Designing a nanobody against the YafQ family toxin

The target is a bacterial type II toxin-antitoxin system YafQ family toxin: MMKIRFKKSFWKYYAKLTSKQRKAVDRAIVIFRKDPFSPKLRNHSLRGKLSDERSIVAGYDLRIIFREEGGYCLVIMITVGTHDEVYK

The starting nanobody, numbered sequentially along its chain, is: DVQLVESGGGLVQPGGSLRLSCAYSGSIDFLDVMDWYRQAPGKERELVAGIDLYDPDDADSTNYADSVKGRFTISRDSAKNTVYLQMNSLKPEDTAVYYCNARSRLSSLKPNYWGQGTQVTVSS

The two are predicted to dock like this:
């Protein structure tokens, strides 16, 4: 059973999103919970300095950065934002 | 299926203490806020204390109603899937049924789970 937890940084940026963006993020998380490898999410690893972090699409130009442990038994949602915001 | 079970209520004299427990089991999707509410006879249910849960490396955040600040402490034990409400210096005005509530901060999701309640009576 996948357990999803959120860092304070996730909620910090989530609160800055518009209502429309929050709905898209929420939908992405629901899809993720059901199948983290759904093609809609484009789940992929981040290379280089972020080697244990992964990214999913969470709406138009929106990304969620996360890490997982134990084959998705535990997922930590780290941050959310636009492409430019999350790759800085 | 989700279960929230409160315990620890009872009859206590003014100035006494009780510790309430809220044990949760089952698959609670996107649980990240646990709250204690109370309802006295003839009154509306009111928030008493809350705890915002974060990933293990971040500190949880707590909040309290003004009427209980300094007397009540909310805490959790993630190893036991339990949230506690330590109630000290109890007053007759604290008499109520106390309810545990679990919910998500995701704004378009509203999984909102309630326990059955536990009676707290403060009387001489």
């Amino acid at each position: 059973m996948m357990k999803i937890r959120f860092k304070k940084s996730f909620w910090k940026y989530y609160a800055k999103l518009t209502s429309k963006q929050r709905k898209a993020v929420d939908r992405a998380i629901v899809i993720f919970r059901k199948d983290p490898f759904s093609p809609k999410l484009r789940n992929h690893s981040l290379r280089g300095k972020l080697s244990d972090e992964r990214s999913i699409v969470a709406g138009y130009d929106l990304r969620i950065i996360f890490r997982e442990e134990g084959g998705y038994c535990l997922v930590i949602m780290i941050t959310v934002g636009t492409h430019d915001e999350v790759y800085k | 299926d989700v279960q929230l079970v409160e315990s620890g209520g009872g009859l206590v004299q003014p100035g006494g203490s009780l510790r309430l427990s809220c044990a949760y089991s089952g698959s609670i999707d996107f649980l990240d806020v646990m709250d204690w509410y109370r309802q006295a006879p003839g009154k509306e249910r009111e928030l008493v204390a809350g705890i915002d849960l974060y990933d293990p490396d971040d500190a949880d955040s707590t909040n309290y109603a003004d009427s209980v600040k300094g007397r009540f402490t909310i805490s959790r034990d993630s190893a036991k899937n339990t949230v506690y409400l330590q109630m000290n210096s109890l007053k007759p005005e604290d008499t109520a049924v106390y309810y545990c509530n679990a919910r998500s901060r995701l704004s378009s999701l509203k999984p909102n789970y309630w326990g059955q309640g536990t009676q707290v009576t403060v009387s001489s």

All structures here are modeled, and every effect on binding is a prediction drawn from them, not a measurement.

Q: What happens with asparagine in place of Asp32, in the nanobody's CDR1?

A: The replacement is predicted to be neutral. Asparagine rests against the target's Trp11 just as the similarly sized aspartate does, which suggests that the charge matters little here. The starting design remains the running best.

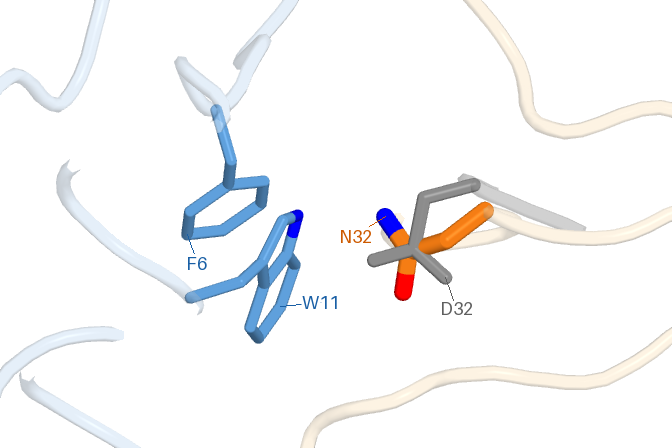
Asparagine (orange) in place of the binder's Asp32 (gray), with the target's Phe6 and Trp11 in blue. In every panel, a dashed line is a polar contact in that particular model; the text follows the consensus of the predictions, so the two can differ.

Q: How does the design fare with proline in place of Ser107, in CDR3?

A: Computed binding goes down sharply. Serine hydrogen-bonds through its backbone to the target's Tyr14 and Asp26, and through its hydroxyl to Tyr14, whereas proline only leans on Tyr14. Proline has no backbone NH and restricts a loop's shape, which probably explains the lost bonds. Serine stays.

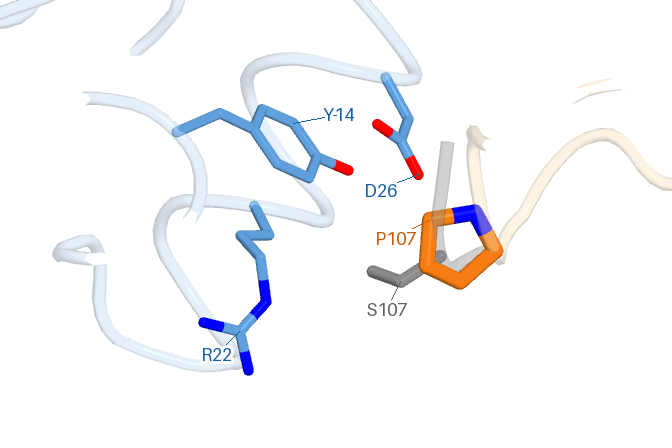
Proline in place of Ser107, with the target's Tyr14, Arg22 and Asp26.

Q: What is the effect of valine in place of Ser27, in CDR1?

A: Computed binding holds about level, and the replacement is not kept. Serine only grazes the target's Met1, and valine only grazes its Arg33, so this position seems to lie at the margin of the interface.

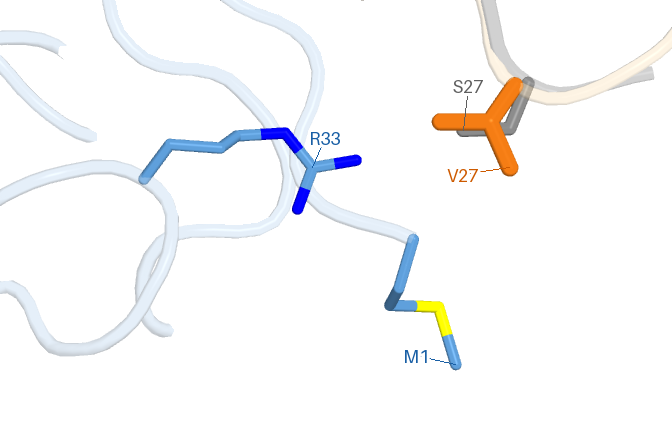
Valine in place of Ser27, with the target's Met1 and Arg33.

Q: Suppose CDR1 takes asparagine in place of Asp29, while CDR3 takes aspartate in place of Ser107 and arginine in place of Ser108. What follows?

A: Together they are predicted to be strongly deleterious, and none is kept. In the running best, Asp29 forms a salt bridge with the target's Arg33, and both serines hydrogen-bond to its Asp26. The new design cannot be placed reliably on the target. Removing the charge opposite Arg33 or adding an acid beside Asp26 could each hurt, but the replacements cannot be judged separately.

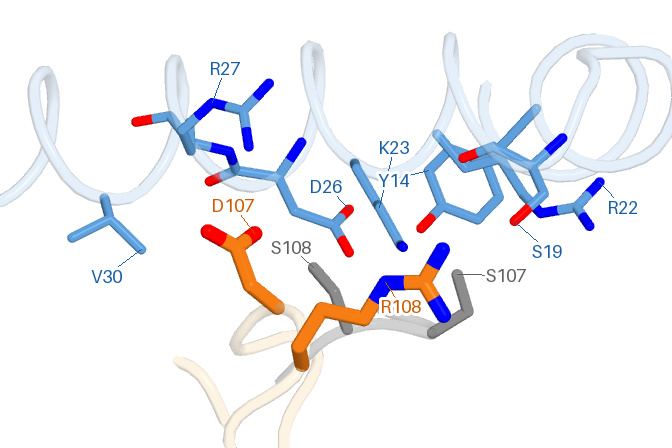
Arginine in place of Ser108 and aspartate in place of Ser107, overlaid on the earlier pose, with target residues including Tyr14, Arg22 and Asp26.

Q: What does tyrosine in place of Asp32 do in CDR1?

A: Computed binding goes down, so aspartate stays. Its contact with the target's Trp11 is lost, and tyrosine finds no lasting partner. Since asparagine is tolerated here, the likely problem is the bulk of the ring and not the missing charge.

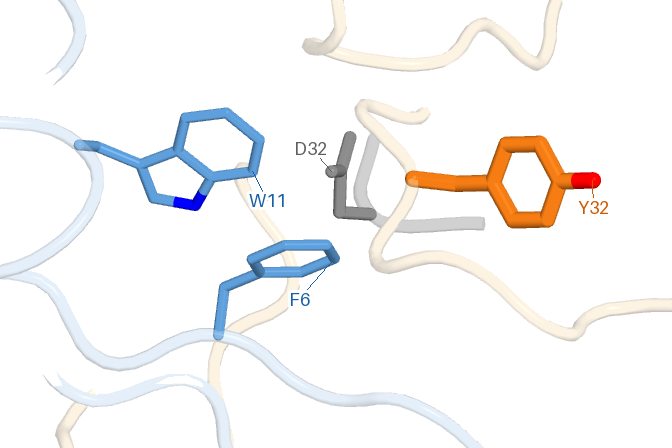
Tyrosine in place of Asp32, with the target's Phe6 and Trp11.

Q: In CDR2, what comes of phenylalanine in place of Asp55?

A: The replacement is predicted to be highly deleterious and is dropped. Asp55 makes a backbone-to-backbone hydrogen bond with Phe6 in a target strand, pairs with the target's Lys7 and lies against its Ile76. With phenylalanine, no dependable arrangement of the complex emerges. The ring cannot form the salt bridge and may also push the backbones apart.

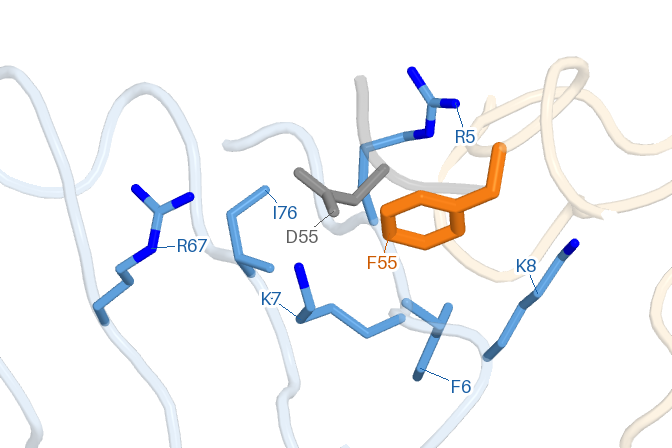
Phenylalanine in place of Asp55, overlaid on the earlier pose, with target residues including Phe6, Lys7 and Ile76.

Q: What about serine in place of Leu106, in CDR3?

A: Computed binding goes down steeply, and leucine stays. Leu106 nestles among the target's Phe6, Trp11, Tyr14, Asp26 and Ile29, a mostly hydrophobic pocket. The serine design has no well-defined position on the target, probably because a small polar side chain leaves that pocket unfilled.

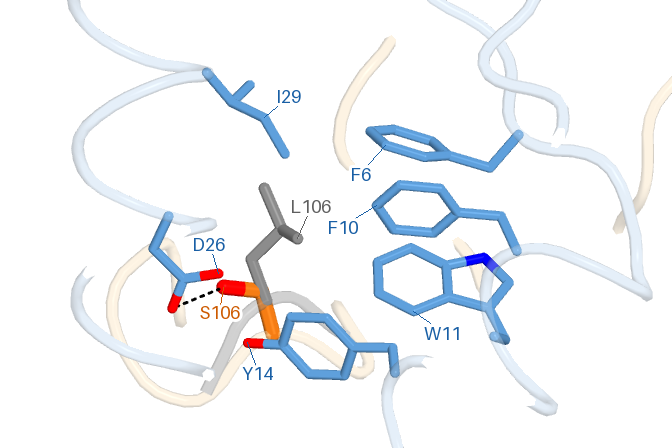
Serine in place of Leu106, with target residues including Phe6, Trp11, Tyr14 and Ile29.

Q: How does phenylalanine in place of Tyr54, in CDR2, compare?

A: This one is predicted to be neutral. Either ring lies against the target's Lys8 and Trp11, so the hydroxyl appears dispensable. The binder's Asp58 also gains a salt bridge with the target's Lys7, without evident benefit. The running best keeps tyrosine.

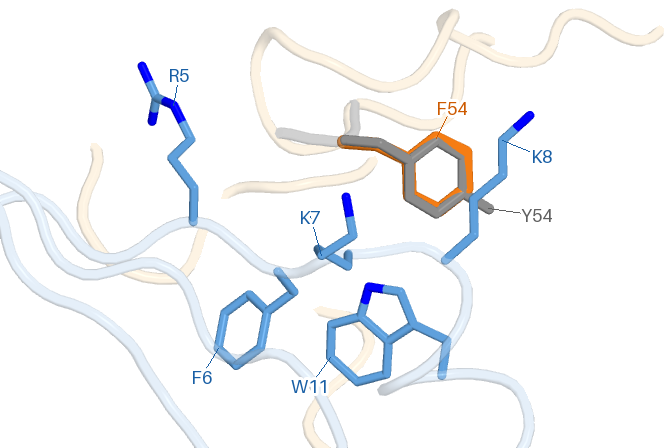
Phenylalanine in place of Tyr54, with target residues including Lys7, Lys8 and Trp11.

Q: What results from tyrosine in place of Asp55, in CDR2?

A: Computed binding goes down a long way, and aspartate is retained. No trustworthy model of the complex results, so aspartate's contacts with the target's Phe6, Lys7 and Ile76 have no clear counterpart. Like phenylalanine, tyrosine is large and uncharged, and its hydroxyl is apparently no substitute for a carboxylate.

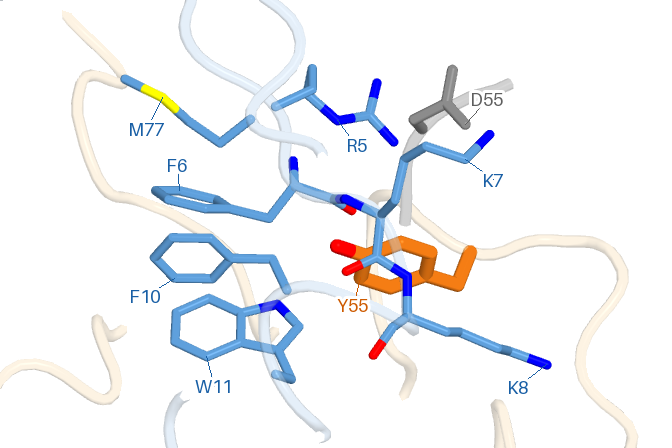
Tyrosine in place of Asp55, overlaid on the earlier pose, with target residues including Arg5, Phe6 and Lys7.

Q: How does CDR3 respond to histidine in place of Leu106?

A: Histidine is predicted to be severely deleterious and is not kept. Leucine's fit among the target's Phe6, Trp11 and Tyr14 gives way to an uncertain placement of the nanobody. Histidine offers more bulk than serine, but it is flat and polar, so volume alone seems insufficient.

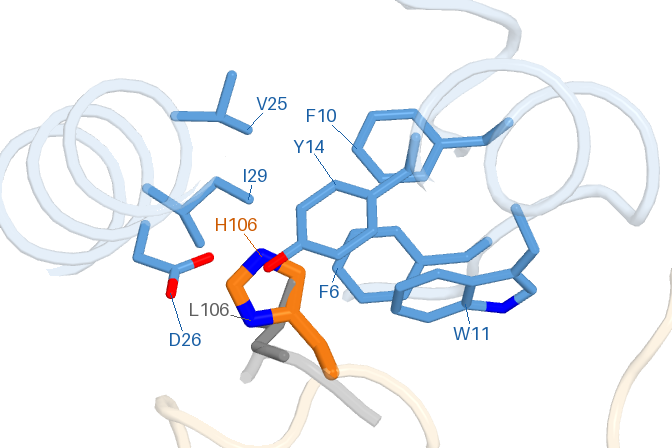
Histidine in place of Leu106, with target residues including Phe6, Phe10, Trp11 and Tyr14.

Q: What happens with asparagine in place of Leu106 in that loop?

A: Computed binding goes down heavily, so leucine remains. The complex is too uncertain for new contacts to be read. Asparagine resembles leucine in size and branching, which points to nonpolar character as what the target's aromatic pocket needs.

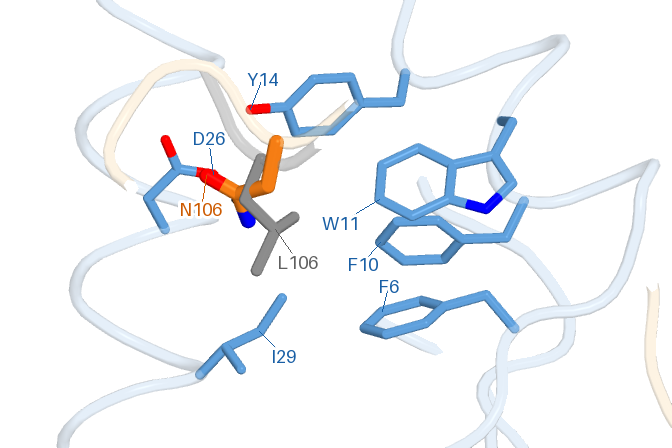
Asparagine in place of Leu106, with target residues including Phe6, Trp11, Tyr14 and Ile29.

Q: Consider glutamate in place of Asp29 in CDR1, phenylalanine in place of Leu53 in CDR2, and lysine in place of Leu106 in CDR3. How does this design do?

A: The combination is predicted to be strongly deleterious and is discarded. Beforehand, Asp29 pairs with the target's Arg33, Leu53 has no consistent contact, and Leu106 fills the pocket. Afterward, the nanobody has no reliable placement. A charge at position 106 is a plausible cause, given the other polar replacements there, but this design does not isolate it.

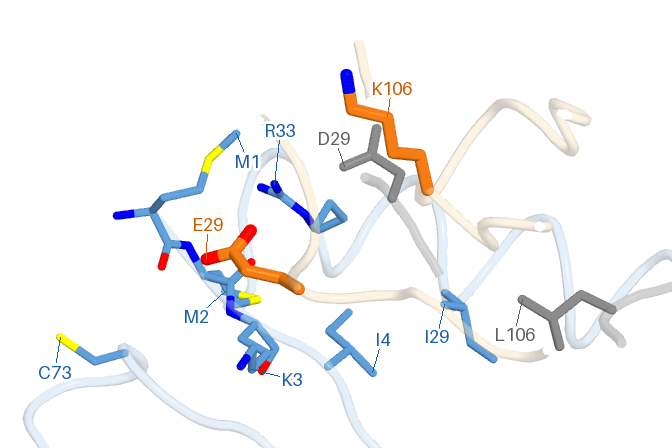
Lysine in place of Leu106 and glutamate in place of Asp29, overlaid on the earlier pose, with target residues including Ile4, Ile29 and Arg33.

Q: What is the effect of isoleucine in place of Leu53, in CDR2?

A: Computed binding goes up, and this design becomes the running best. Neither side chain touches the target consistently, although the binder's Asp58 gains a salt bridge with the target's Lys7. Isoleucine branches closer to the backbone and may adjust the loop. However, the same bridge appears with the neutral replacement at position 54, so the contacts do not fully explain the gain.

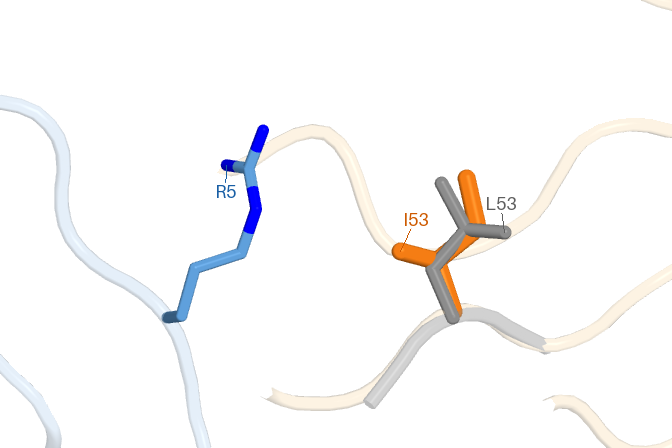
Isoleucine in place of Leu53, with the target's Arg5.

Q: With Ile53 carried forward, what comes of leucine in place of Phe30 and asparagine in place of Asp32 in CDR1, plus glutamate in place of Asp58 in CDR2?

A: The set is predicted to be beneficial, and all three enter the running best. Leu30 keeps phenylalanine's contacts with the target's Ile4, Phe6, Ile29 and Arg33, while position 32 brushes its Phe6 and Trp11 both before and after. Glu58 retains the packing and the hydrogen bond to the backbone of the target's Lys8, but trades the Lys7 salt bridge for packing against that residue. Elsewhere, the binder's Ile53 and Pro56 now meet the target's Arg5, and the binder's Leu109 leaves the target's Val30. No single replacement can take the credit.

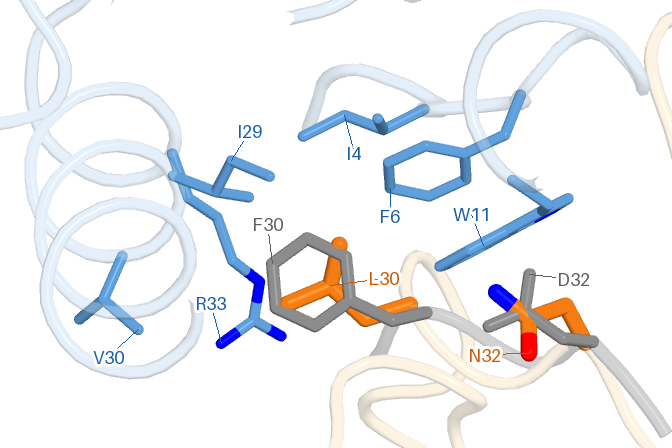
Leucine in place of Phe30 and asparagine in place of Asp32, with target residues including Ile4, Phe6, Trp11 and Arg33.

Q: On this running best, what does glutamate in place of Asp52 do in CDR2?

A: Computed binding is essentially unchanged, and aspartate stays. Asp52 has no persistent contact, and the longer glutamate only just reaches the target's Trp11, apparently too lightly to matter.

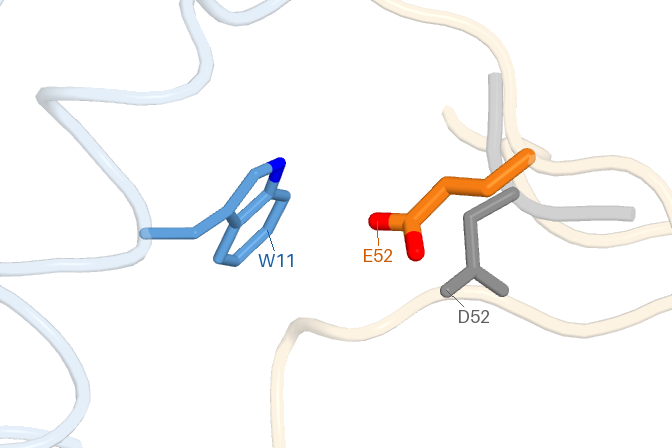
Glutamate in place of Asp52, with the target's Trp11.

Q: What if CDR2 takes aspartate in place of both Tyr54 and Glu58, and CDR3 takes arginine in place of Ser107?

A: Computed binding goes down greatly, and the running best stands. Asp54 touches the target's Phe6 and Trp11 and hydrogen-bonds to the latter, but gives up tyrosine's contact with Lys8. Asp58 still touches the target's Lys8, yet loses the bond to its backbone and the contact with Lys7. Arg107 keeps the backbone bonds but loses serine's side-chain bonds to the target's Tyr14 and Arg22, and brings a positive charge near Arg22. The target's Lys7 and Ile76 also switch from the binder's Asp55 to its Asp57 and Pro56, respectively. Both repulsion and a shifted CDR2 may contribute, in unknown shares.

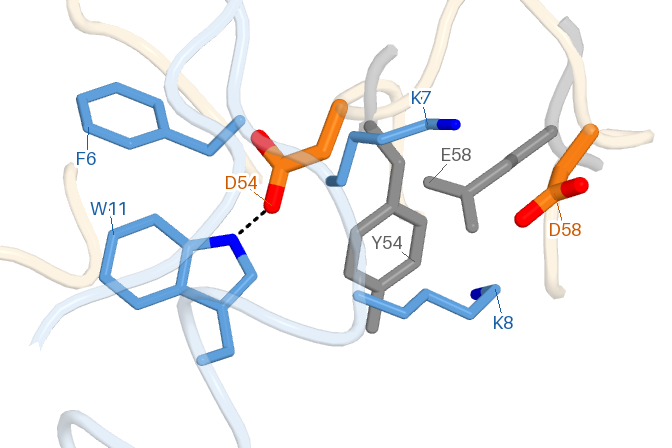
Aspartate in place of both Tyr54 and Glu58, with the target's Phe6, Lys7, Lys8 and Trp11.

Q: How does the design fare with tyrosine in place of Ser108, in CDR3?

A: Tyrosine is predicted to be neutral and is not adopted. It keeps serine's contacts with the target's Lys23 and Asp26, including the backbone bond to Asp26, and reaches Arg22 while losing the side-chain bond to Asp26. The binder's Asp57 loses a salt bridge with the target's Arg67, and its Ser107 loses the side-chain bond to the target's Tyr14. The added packing may offset these losses.

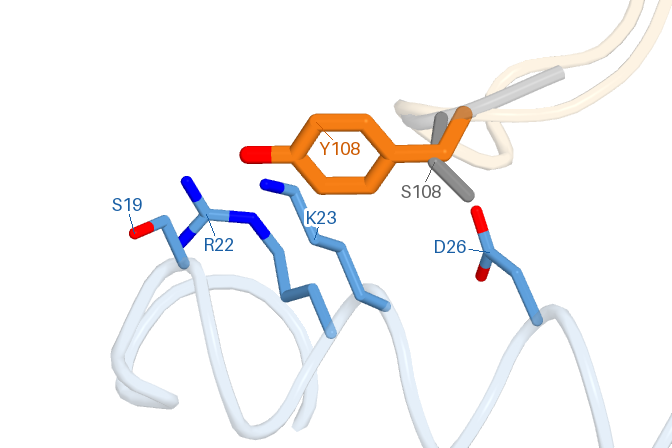
Tyrosine in place of Ser108, with the target's Ser19, Arg22, Lys23 and Asp26.

Q: What follows from leucine in place of Pro111, in CDR3?

A: Computed binding goes up, making this the running best. Neither residue holds a contact with the target, but the binder's Leu109 now settles against the target's Asp26 and Val30, while the binder's Ser107 loses its side-chain bond to the target's Tyr14. The effect is probably indirect, with removal of the rigid proline letting the loop seat differently.

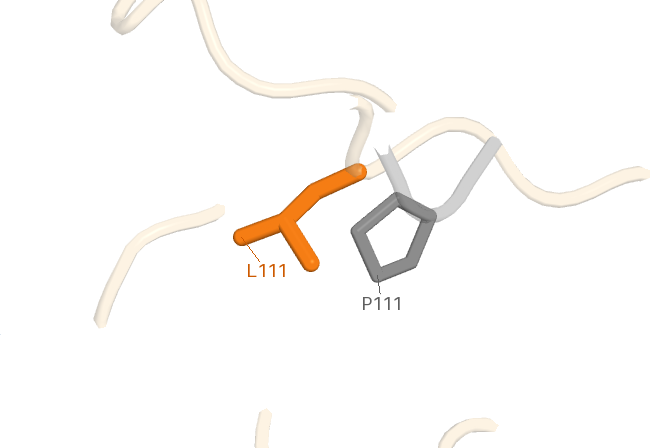
Leucine in place of Pro111, with no target residue near enough to be drawn.

The best design overall carries Leu30, Asn32, Ile53, Glu58 and Leu111. Its computed binding is far above that of the start, and its interface is modeled with confidence. Its sequence is: DVQLVESGGGLVQPGGSLRLSCAYSGSIDLLNVMDWYRQAPGKERELVAGIDIYDPDEADSTNYADSVKGRFTISRDSAKNTVYLQMNSLKPEDTAVYYCNARSRLSSLKLNYWGQGTQVTVSS

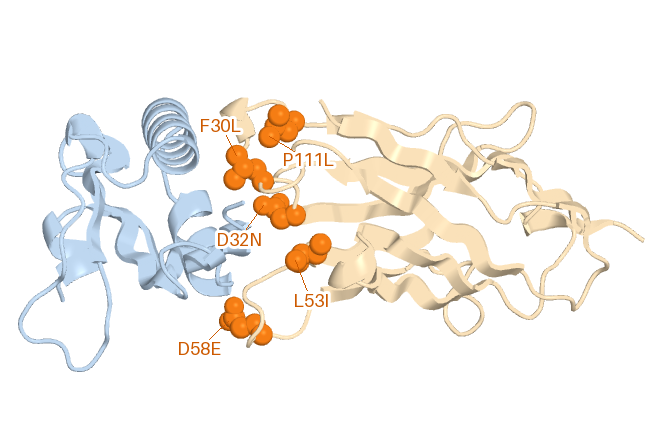
The whole final complex, with the target in pale blue, the binder in pale orange and the side chains that differ from the start as orange spheres.

Against this target, the predictions favor leucine at binder position 106, in the pocket formed by the target's Phe6, Trp11, Tyr14, Asp26 and Ile29. Beside it, they favor serine at 107 and a backbone at 107 and 108 that can hydrogen-bond to the target's Tyr14 and Asp26, with serine or tyrosine acceptable at 108. In CDR2, they favor aspartate at 55 for the target's Phe6 backbone and Lys7, and accept either phenylalanine or tyrosine at 54 against its Lys8 and Trp11.

Around this core, the best design sets acidic side chains at 29, 57 and 58 against the target's Arg33, Arg67 and lysines 7 and 8, and leucines at 30 and 109 against its Ile4 and Val30. Isoleucine at 53 and leucine at 111 are also favored, probably for shaping the loops. The predictions argue against polar residues at 106, proline at 107, aromatic rings at 55 and tyrosine at 32. Charged residues at 107 are suspect too, though that evidence comes only from combined replacements.